The target is an isochorismatase family protein from Lachnospiraceae, possibly just one domain of it: MGLDYLREKGKDTVIIVGLQTDYCIDATVKCGFEHGLKMIVPANTNSTIDNKYMTAENSYRYYNEFMWNGRYAECISFEKTLELINR

The starting binder is a 119-residue nanobody: QVKLQESGGGLVQPGGSLRLSCASSVPVSSFLYMGWYRQAPGKQRELVAGIFSSGRTEYADSVKGRFTISRDDAKNTVFLQMNSLTTEDTAVYYCNAFRIERGNLYLYWGQGTQVTVSS

This is the structural model for those sequences.
């Protein structure tokens, strides 16, 4: 329930989805990056809850739009992700 | 075996409303994504609306503010409420769903339901 991924055969690309944005997903994105994997995070496929510093929505935007994209992962649309899978 | 069955299509006047249903033979909570696509004659199939297991939704620009997607886990059904319909909304509407299981992606499509907006 919490976290799922897809890995293309013969490639070092991993697509990651699930929860929680700021916990298990973040840890997995960064771990995969440090192991030399190309990490893809499809839009709208991770989520979390409010914490004492940020709303769930602000956490989502922080990680997907700032922390990960272009640094640890490609954060792209779900439709573009499907195009990659269907090749 | 997963089956998706659309219903609720039909003939409606411009400005009218329709509510499409997509019933699933398995819990809708088991899907990463469920969505509605449409295809008008001579055109490519296009996204209308989608809902993710995260609760987040997405809409095509052409339907924002007019259409609402929702999910009812108890009924194993995803709905598309379509308001302020125009003739440009005439198409066959398809429900689809994606599931990830043990690193594999499973894609399911319904058979489609016709929506016709005409005077």
């Amino acid at each position: 329930m919490g976290l799922d991924y897809l890995r293309e055969k013969g490639k070092d690309t991993v697509i990651i989805v699930g929860l929680q944005t700021d916990y298990c997903i973040d840890a997995t994105v960064k771990c995969g990056f440090e192991h030399g994997l190309k990490m893809i995070v499809p839009a709208n496929t991770n989520s979390t809850i409010d914490n004492k510093y940020m709303t769930a929505e602000n956490s989502y935007r922080y990680y997907n739009e700032f922390m990960w994209n272009g640094r640890y992962a490609e954060c792209i649309s779900f439709e573009k992700t499907l195009e990659l899978i269907n090749r | 075996q997963v089956k998706l069955q659309e219903s609720g299509g039909g003939l409606v006047q411009p400005g009218g409303s329709l509510r499409l249903s997509c019933a699933s033979s398995v819990p809708v909570s088991s899907f990463l994504y469920m969505g509605w696509y449409r295809q008008a004659p001579g055109k490519q199939r296009e996204l209308v609306a989608g809902i993710f297991s995260s609760g987040r939704t997405e809409y095509a620009d052409s339907v924002k503010g007019r259409f609402t997607i929702s999910r009812d886990d108890a009924k194993n059904t995803v709905f598309l409420q379509m308001n302020s319909l125009t003739t440009e909304d005439t198409a066959v509407y398809y429900c689809n769903a994606f599931r990830i299981e043990r690193g594999n992606l499973y894609l399911y499509w319904g058979q489609g339901t016709q929506v016709t907006v005409s005077s």

The site spans strand residues Asp4, Leu6 and Val17 of the target, a loop around Asn44 and Thr45, and helical surfaces carrying Glu57, Tyr60, Phe78, Leu82 and Ile85. The nanobody meets it with all three binding loops: Leu32 and Tyr33 in CDR1; Phe52, Ser54 and Arg56 in CDR2; and Phe98, Ile100 and Leu105 in CDR3. Residues are numbered sequentially along each chain, not by an antibody scheme.

Every structure and binding effect here is computed, not measured. Each variant makes one swap in the working design, the best one so far, and is compared with it.

Swapping in Leu32Ser is predicted to leave the nanobody a weaker binder. In CDR1, the leucine rests against the target's Val17 and Thr45. The serine variant has no reliable pose from which to read new contacts, but a short, polar side chain would probably cover that nonpolar surface poorly.

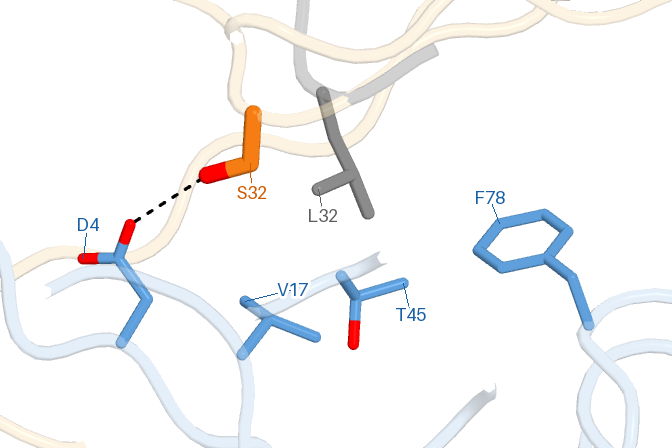
Leu32Ser near the target's Asp4, Val17, Thr45 and Phe78, with the old side chain gray, the new one orange and target residues blue. Each close-up shows one of several predicted models, with close polar atoms joined by dashes; the text counts only contacts that most of the models share.

Made in the working design, Leu32Gly impairs predicted binding. Its placement on the target is also uncertain. Glycine leaves no side chain to meet Val17 and Thr45 and makes the backbone more flexible, and either effect could contribute. Leu32 stays.

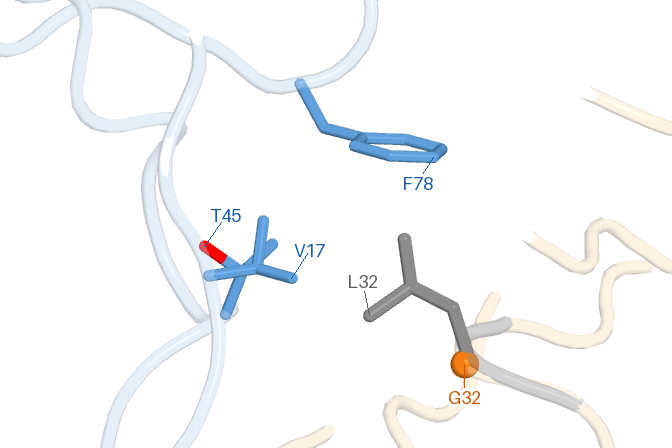
Leu32Gly laid onto the earlier design's pose, with the target's Val17, Thr45 and Phe78.

The Gly103Phe variant is expected to associate less readily than the working design. This CDR3 glycine only grazes the target's Tyr5 and Leu6. An aromatic ring could in principle add contact there, but no dependable pose emerges. The ring may be too bulky for this edge of the site.

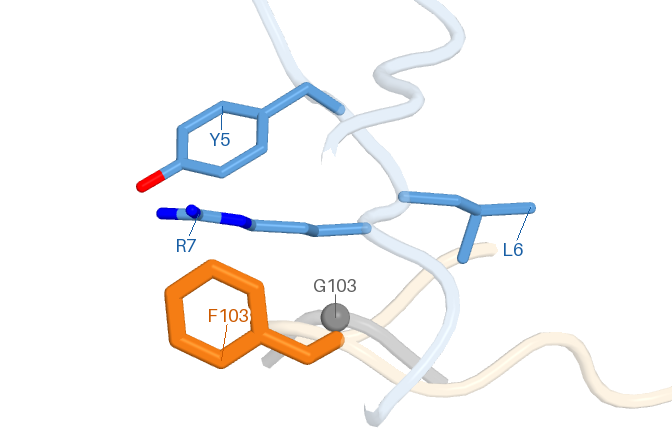
Gly103Phe beside the target's Tyr5, Leu6 and Arg7.

Going by the prediction, Arg56Ile may well bind less tightly. From CDR2, the arginine hydrogen-bonds to the target's Asn44, lies against Asn44 and Tyr60, and forms a salt bridge with Glu57. The variant's pose is unresolved, but an isoleucine side chain can supply neither the hydrogen bond nor the charge.

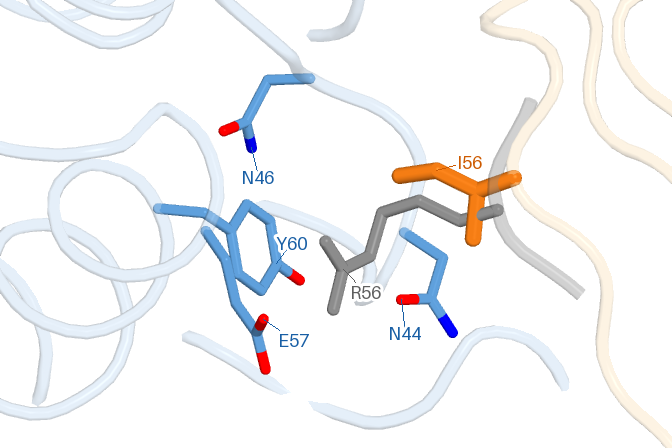
Arg56Ile with the target's Asn44, Asn46, Glu57 and Tyr60.

Against the target, Arg56Thr performs worse in the model than the working design, again without a trustworthy pose. Threonine can form hydrogen bonds, but it is short and neutral. Together, the two replacements suggest that this spot needs arginine's reach, its positive charge, or both, so Arg56 remains.

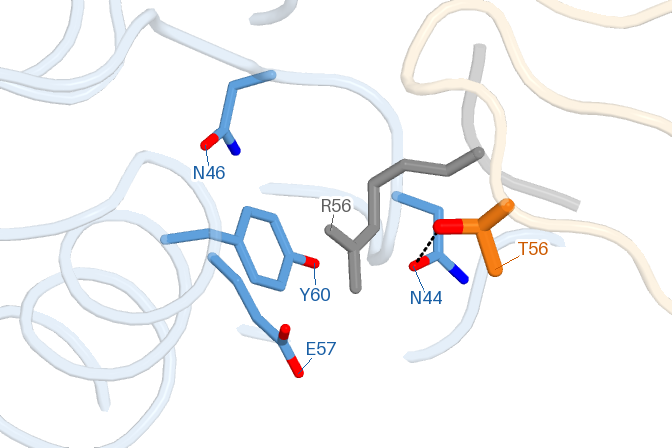
Arg56Thr with the target's Asn44, Asn46, Glu57 and Tyr60.

Taken on its own, Ser53Arg appears to favor binding in the prediction. This CDR2 serine has no consistent contact with the target, whereas arginine reaches Asp4 and forms a salt bridge. Elsewhere, the binder's Leu105 loses touch with the target's Ile85, but the new charge pair seems to outweigh that. Arg53 joins the working design.

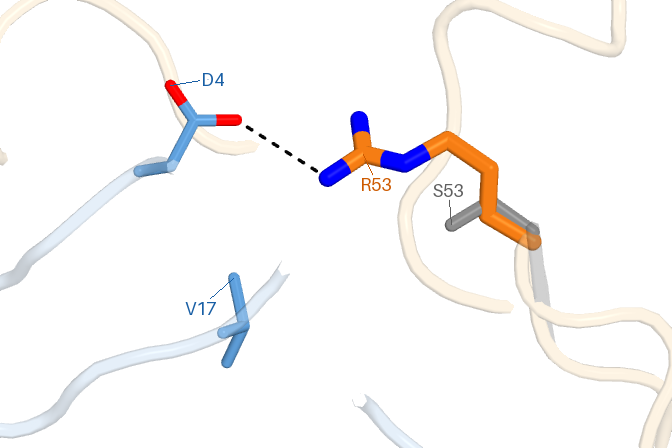
Ser53Arg near the target's Asp4 and Val17.

Putting in Ile100Met is expected to weaken binding. The CDR3 isoleucine sits against the target's Asp4 and Leu6, and the methionine variant cannot be placed with confidence. Both side chains are hydrophobic, so shape may be the issue: isoleucine is branched and compact, methionine longer and floppier. Ile100 is kept.

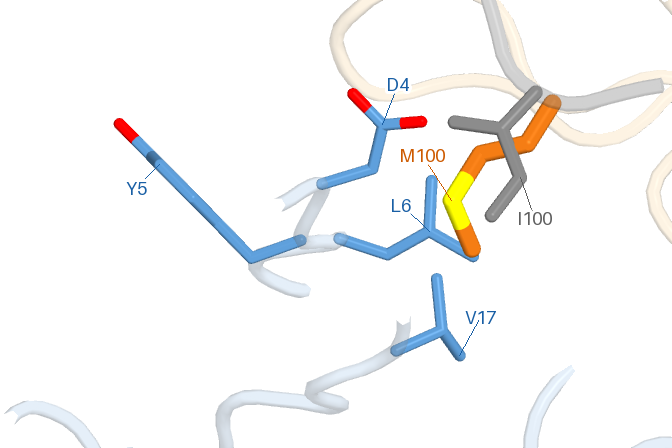
Ile100Met among the target's Asp4, Tyr5, Leu6 and Val17.

Swapped into the working design, Tyr33Arg boosts predicted binding. The CDR1 tyrosine leans on the target's Phe78. Arginine keeps that contact and adds a salt bridge to neighboring Glu79, a pairing that suits a helix with an aromatic ring and an acid side by side.

The binder's framework also becomes involved, with Tyr37 hydrogen-bonding to Glu79 and Leu47 resting against it. The binder's Glu58 ends up near Glu79 too, a meeting of like charges that the new arginine may help offset. Arg33 is carried forward.

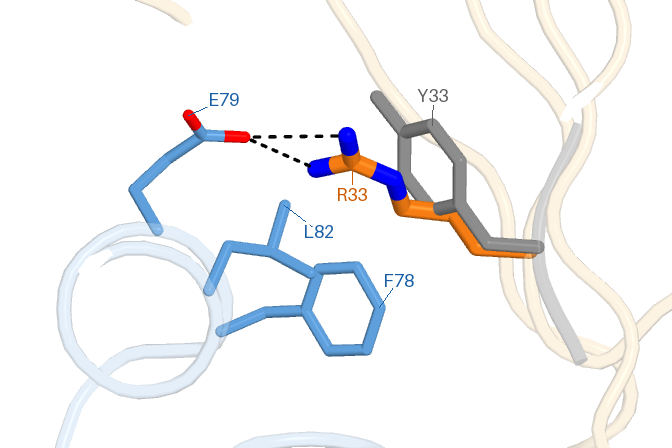
Tyr33Arg beside the target's Phe78, Glu79 and Leu82.

The Ser54Thr variant is modelled as associating more readily than the working design. In CDR2, serine hydrogen-bonds to the backbone of the target's Asn44. Threonine preserves that bond and also settles against Thr45, Asn46 and Ser47. Its extra methyl group probably improves the fit to this loop at no cost to the polar contact, and Thr54 is adopted.

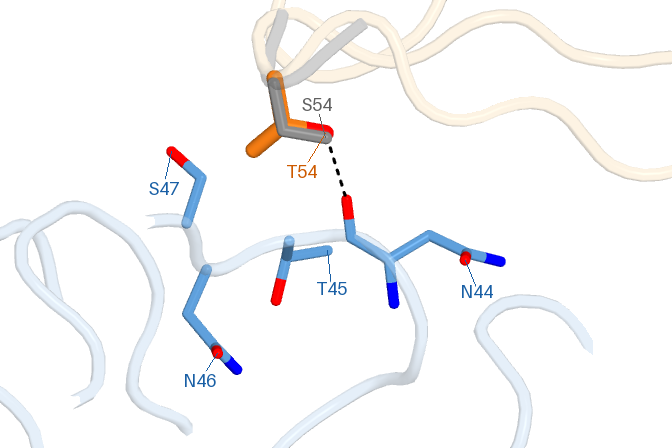
Ser54Thr along the target's Asn44, Thr45, Asn46 and Ser47.

Leu32Arg is predicted to bind far less tightly. In the current working design, the leucine touches the target's Phe78 as well as Val17 and Thr45. Arginine keeps Val17, gives up Thr45 and Phe78, and forms a salt bridge with Asp4. Meanwhile the binder's Arg53 loses its own bridge to Asp4, although Leu105 regains the target's Ile85.

The new salt bridge therefore only replaces an existing one, and the likely price is a charged group in a nonpolar spot. Leu32 stays.

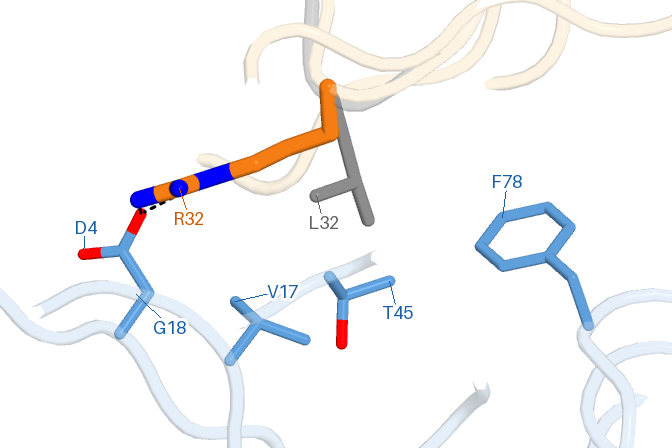
Leu32Arg with the target's Asp4, Val17, Gly18, Thr45 and Phe78.

Against the target, Thr57Ile performs about on par with the working design in the calculation. The CDR2 threonine only brushes the target's Asn44, and isoleucine makes no lasting contact. With so little interaction either way, there seems to be little to gain or lose, and Thr57 is retained.

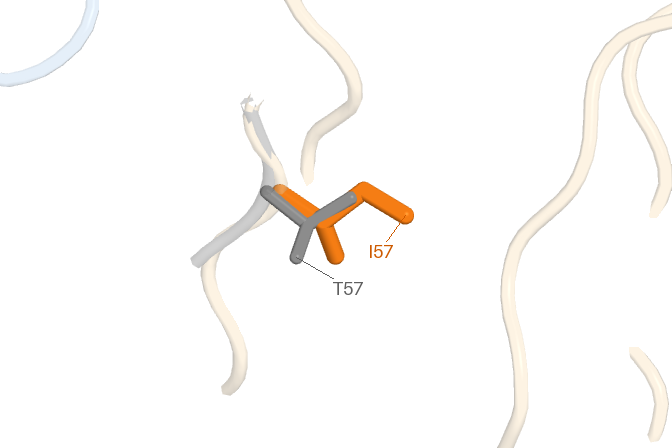
Thr57Ile, with no target residue close enough to be drawn.

Taken on its own, Leu32Val appears neutral for predicted binding. The shorter valine keeps the target's Phe78 but no longer reaches Val17 or Thr45, so those contacts look dispensable, at least in this design. Set beside serine, glycine and arginine, the result suggests that a nonpolar side chain matters more here than its exact length. The working design keeps leucine.

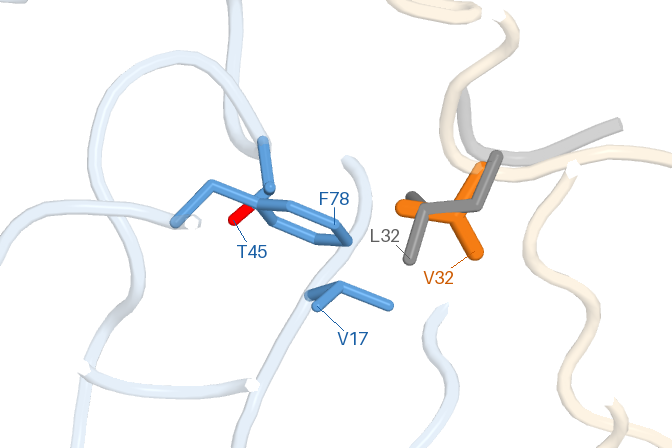
Leu32Val facing the target's Val17, Thr45 and Phe78.

Swapping in Leu105Thr is expected to make the nanobody a stronger binder. At this point the CDR3 leucine contacts only the target's Leu6, while threonine touches both Leu6 and Ile85. A smaller, more polar residue is not an obvious match for such greasy partners, but its compact, branched shape may let the loop sit closer. Thr105 enters the working design.

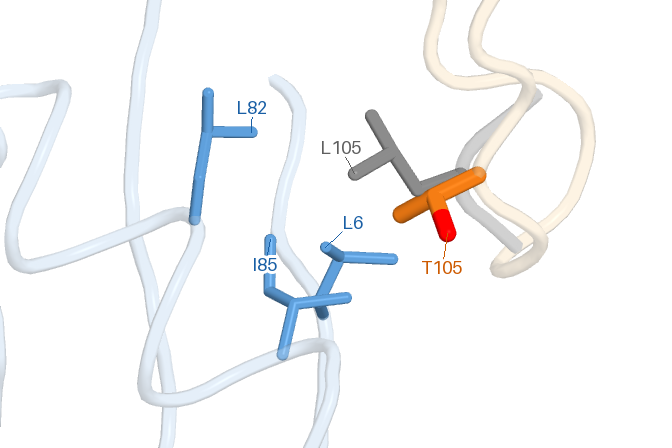
Leu105Thr near the target's Leu6, Leu82 and Ile85.

Introduced into the working design, Phe52Leu severely impairs computed binding. The CDR2 phenylalanine lies against the target's Asn44, Thr45 and Phe78, and leucine touches the same residues. The binder's Glu58 even gains a hydrogen bond to Asn44 and is no longer close to the target's Glu79.

These contacts do not explain the large drop. One possibility is that the flat ring fills the space, or pairs with Phe78, in a way leucine cannot. Phe52 remains.

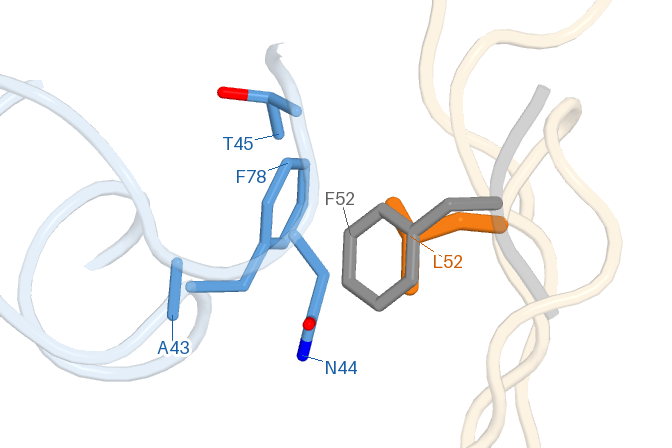
Phe52Leu with the target's Ala43, Asn44, Thr45 and Phe78.

The Arg53Pro variant is predicted to associate less readily. The salt bridge to the target's Asp4 disappears, and proline finds no stable contact in its place. Proline may also constrain CDR2, but since serine here likewise fares worse than arginine, the missing charge pair is the simplest explanation. Arg53 is kept.

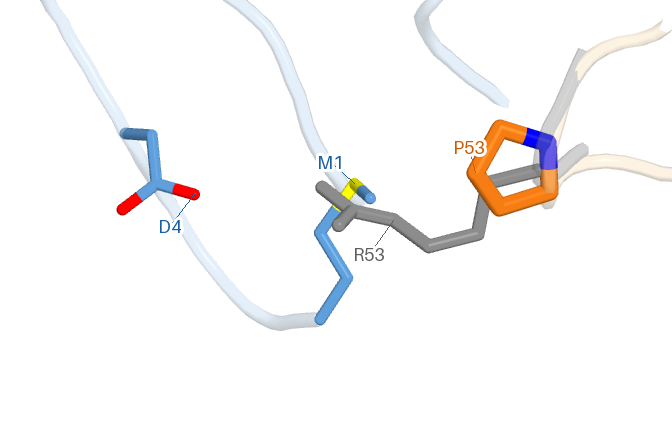
Arg53Pro near the target's Met1 and Asp4.

According to the model, Gly103Thr may well bind as tightly as the working design. Glycine and threonine alike just skim the target's Leu6. This suggests that the position does not strictly need glycine, and that the earlier trouble with phenylalanine had more to do with bulk. With nothing gained, Gly103 stays.

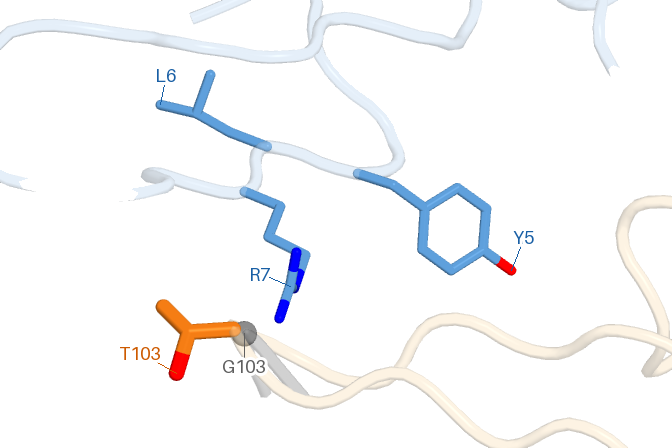
Gly103Thr beside the target's Tyr5, Leu6 and Arg7.

Against the target, Asn104Arg is computed to perform much like the working design. Old and new side chains at this CDR3 position have only glancing contact with the target's Leu6. Unlike those at positions 33 and 53, this arginine finds no acidic partner, which probably explains why it adds nothing. Asn104 is retained.

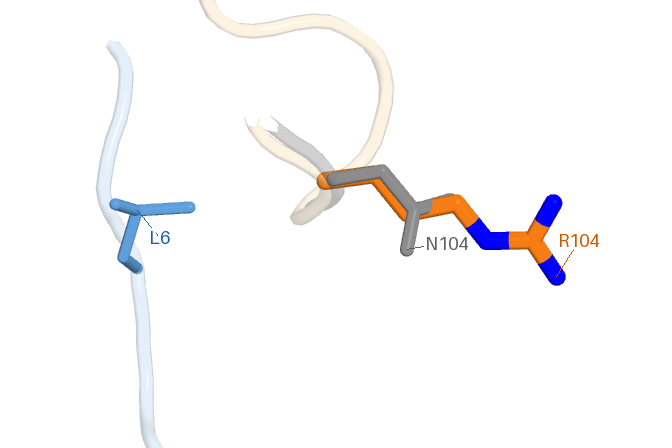
Asn104Arg near the target's Leu6.

Taken on its own, Phe98Met appears to disfavor binding in the prediction. The CDR3 phenylalanine now spans the target's Phe78, Leu82 and Ile85, a hydrophobic stripe along one helix. Methionine holds on to Phe78 and Leu82 but loses Ile85. A broad, rigid ring seems to cover the stripe better than a slim, flexible chain, so Phe98 stays.

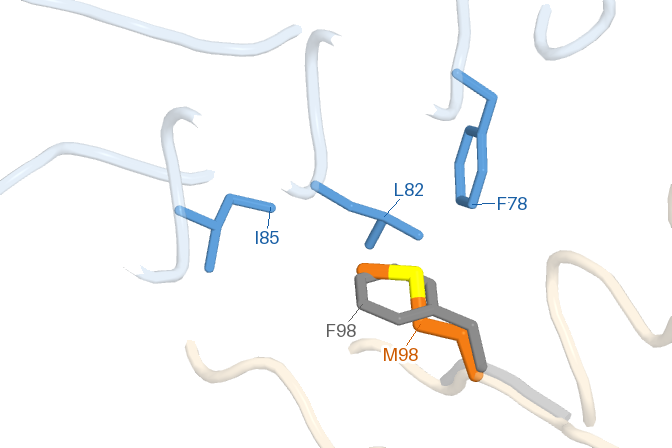
Phe98Met against the target's Phe78, Leu82 and Ile85.

The best design overall carries Tyr33Arg, Ser53Arg, Ser54Thr and Leu105Thr. It is predicted to bind far better than the starting nanobody, and its interface is modelled with confidence.

Its sequence is: QVKLQESGGGLVQPGGSLRLSCASSVPVSSFLRMGWYRQAPGKQRELVAGIFRTGRTEYADSVKGRFTISRDDAKNTVFLQMNSLTTEDTAVYYCNAFRIERGNTYLYWGQGTQVTVSS

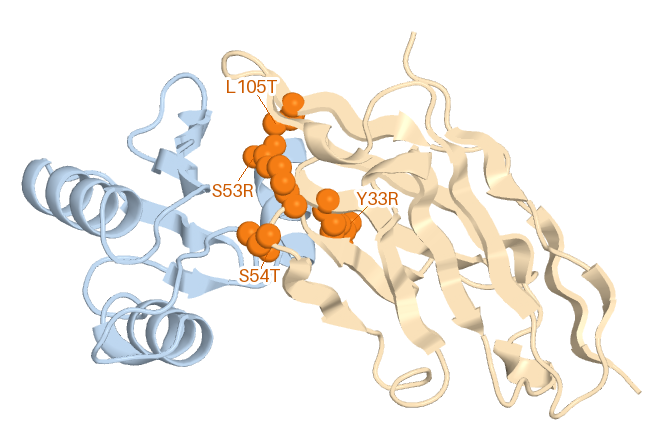
The whole final complex, with the target pale blue, the binder pale orange and the side chains that differ from the start as orange spheres.

So what does this target want from a binder? The predictions favor a hydrophobic center built around the target's Phe78, with the binder's aromatic Phe52 and Phe98 against it and a nonpolar leucine or valine at position 32. Toward the target's Leu6, they favor compact, branched side chains: Ile100, and Thr105, which also reaches Ile85. Along the target loop from Asn44 to Ser47, they favor the binder's Thr54, which combines a hydrogen bond to the backbone with close packing.

Around that center, the predictions favor arginines that each have an acid of their own. The binder's Arg53 pairs with the target's Asp4, Arg56 with Glu57, and Arg33 with Glu79, which is also met by framework residues Tyr37 and Leu47. The binder's positions 57, 103 and 104 are peripheral, and none of the swaps tried there helps.

The predictions argue against trading the aromatic rings for leucine or methionine, putting methionine at position 100, giving up the paired arginines, or adding a bulky ring at 103. At position 32, they disfavor glycine, serine and especially an arginine that competes for Asp4. On this surface, a positive charge seems to pay only when it reaches an unclaimed acid and leaves the hydrophobic center intact.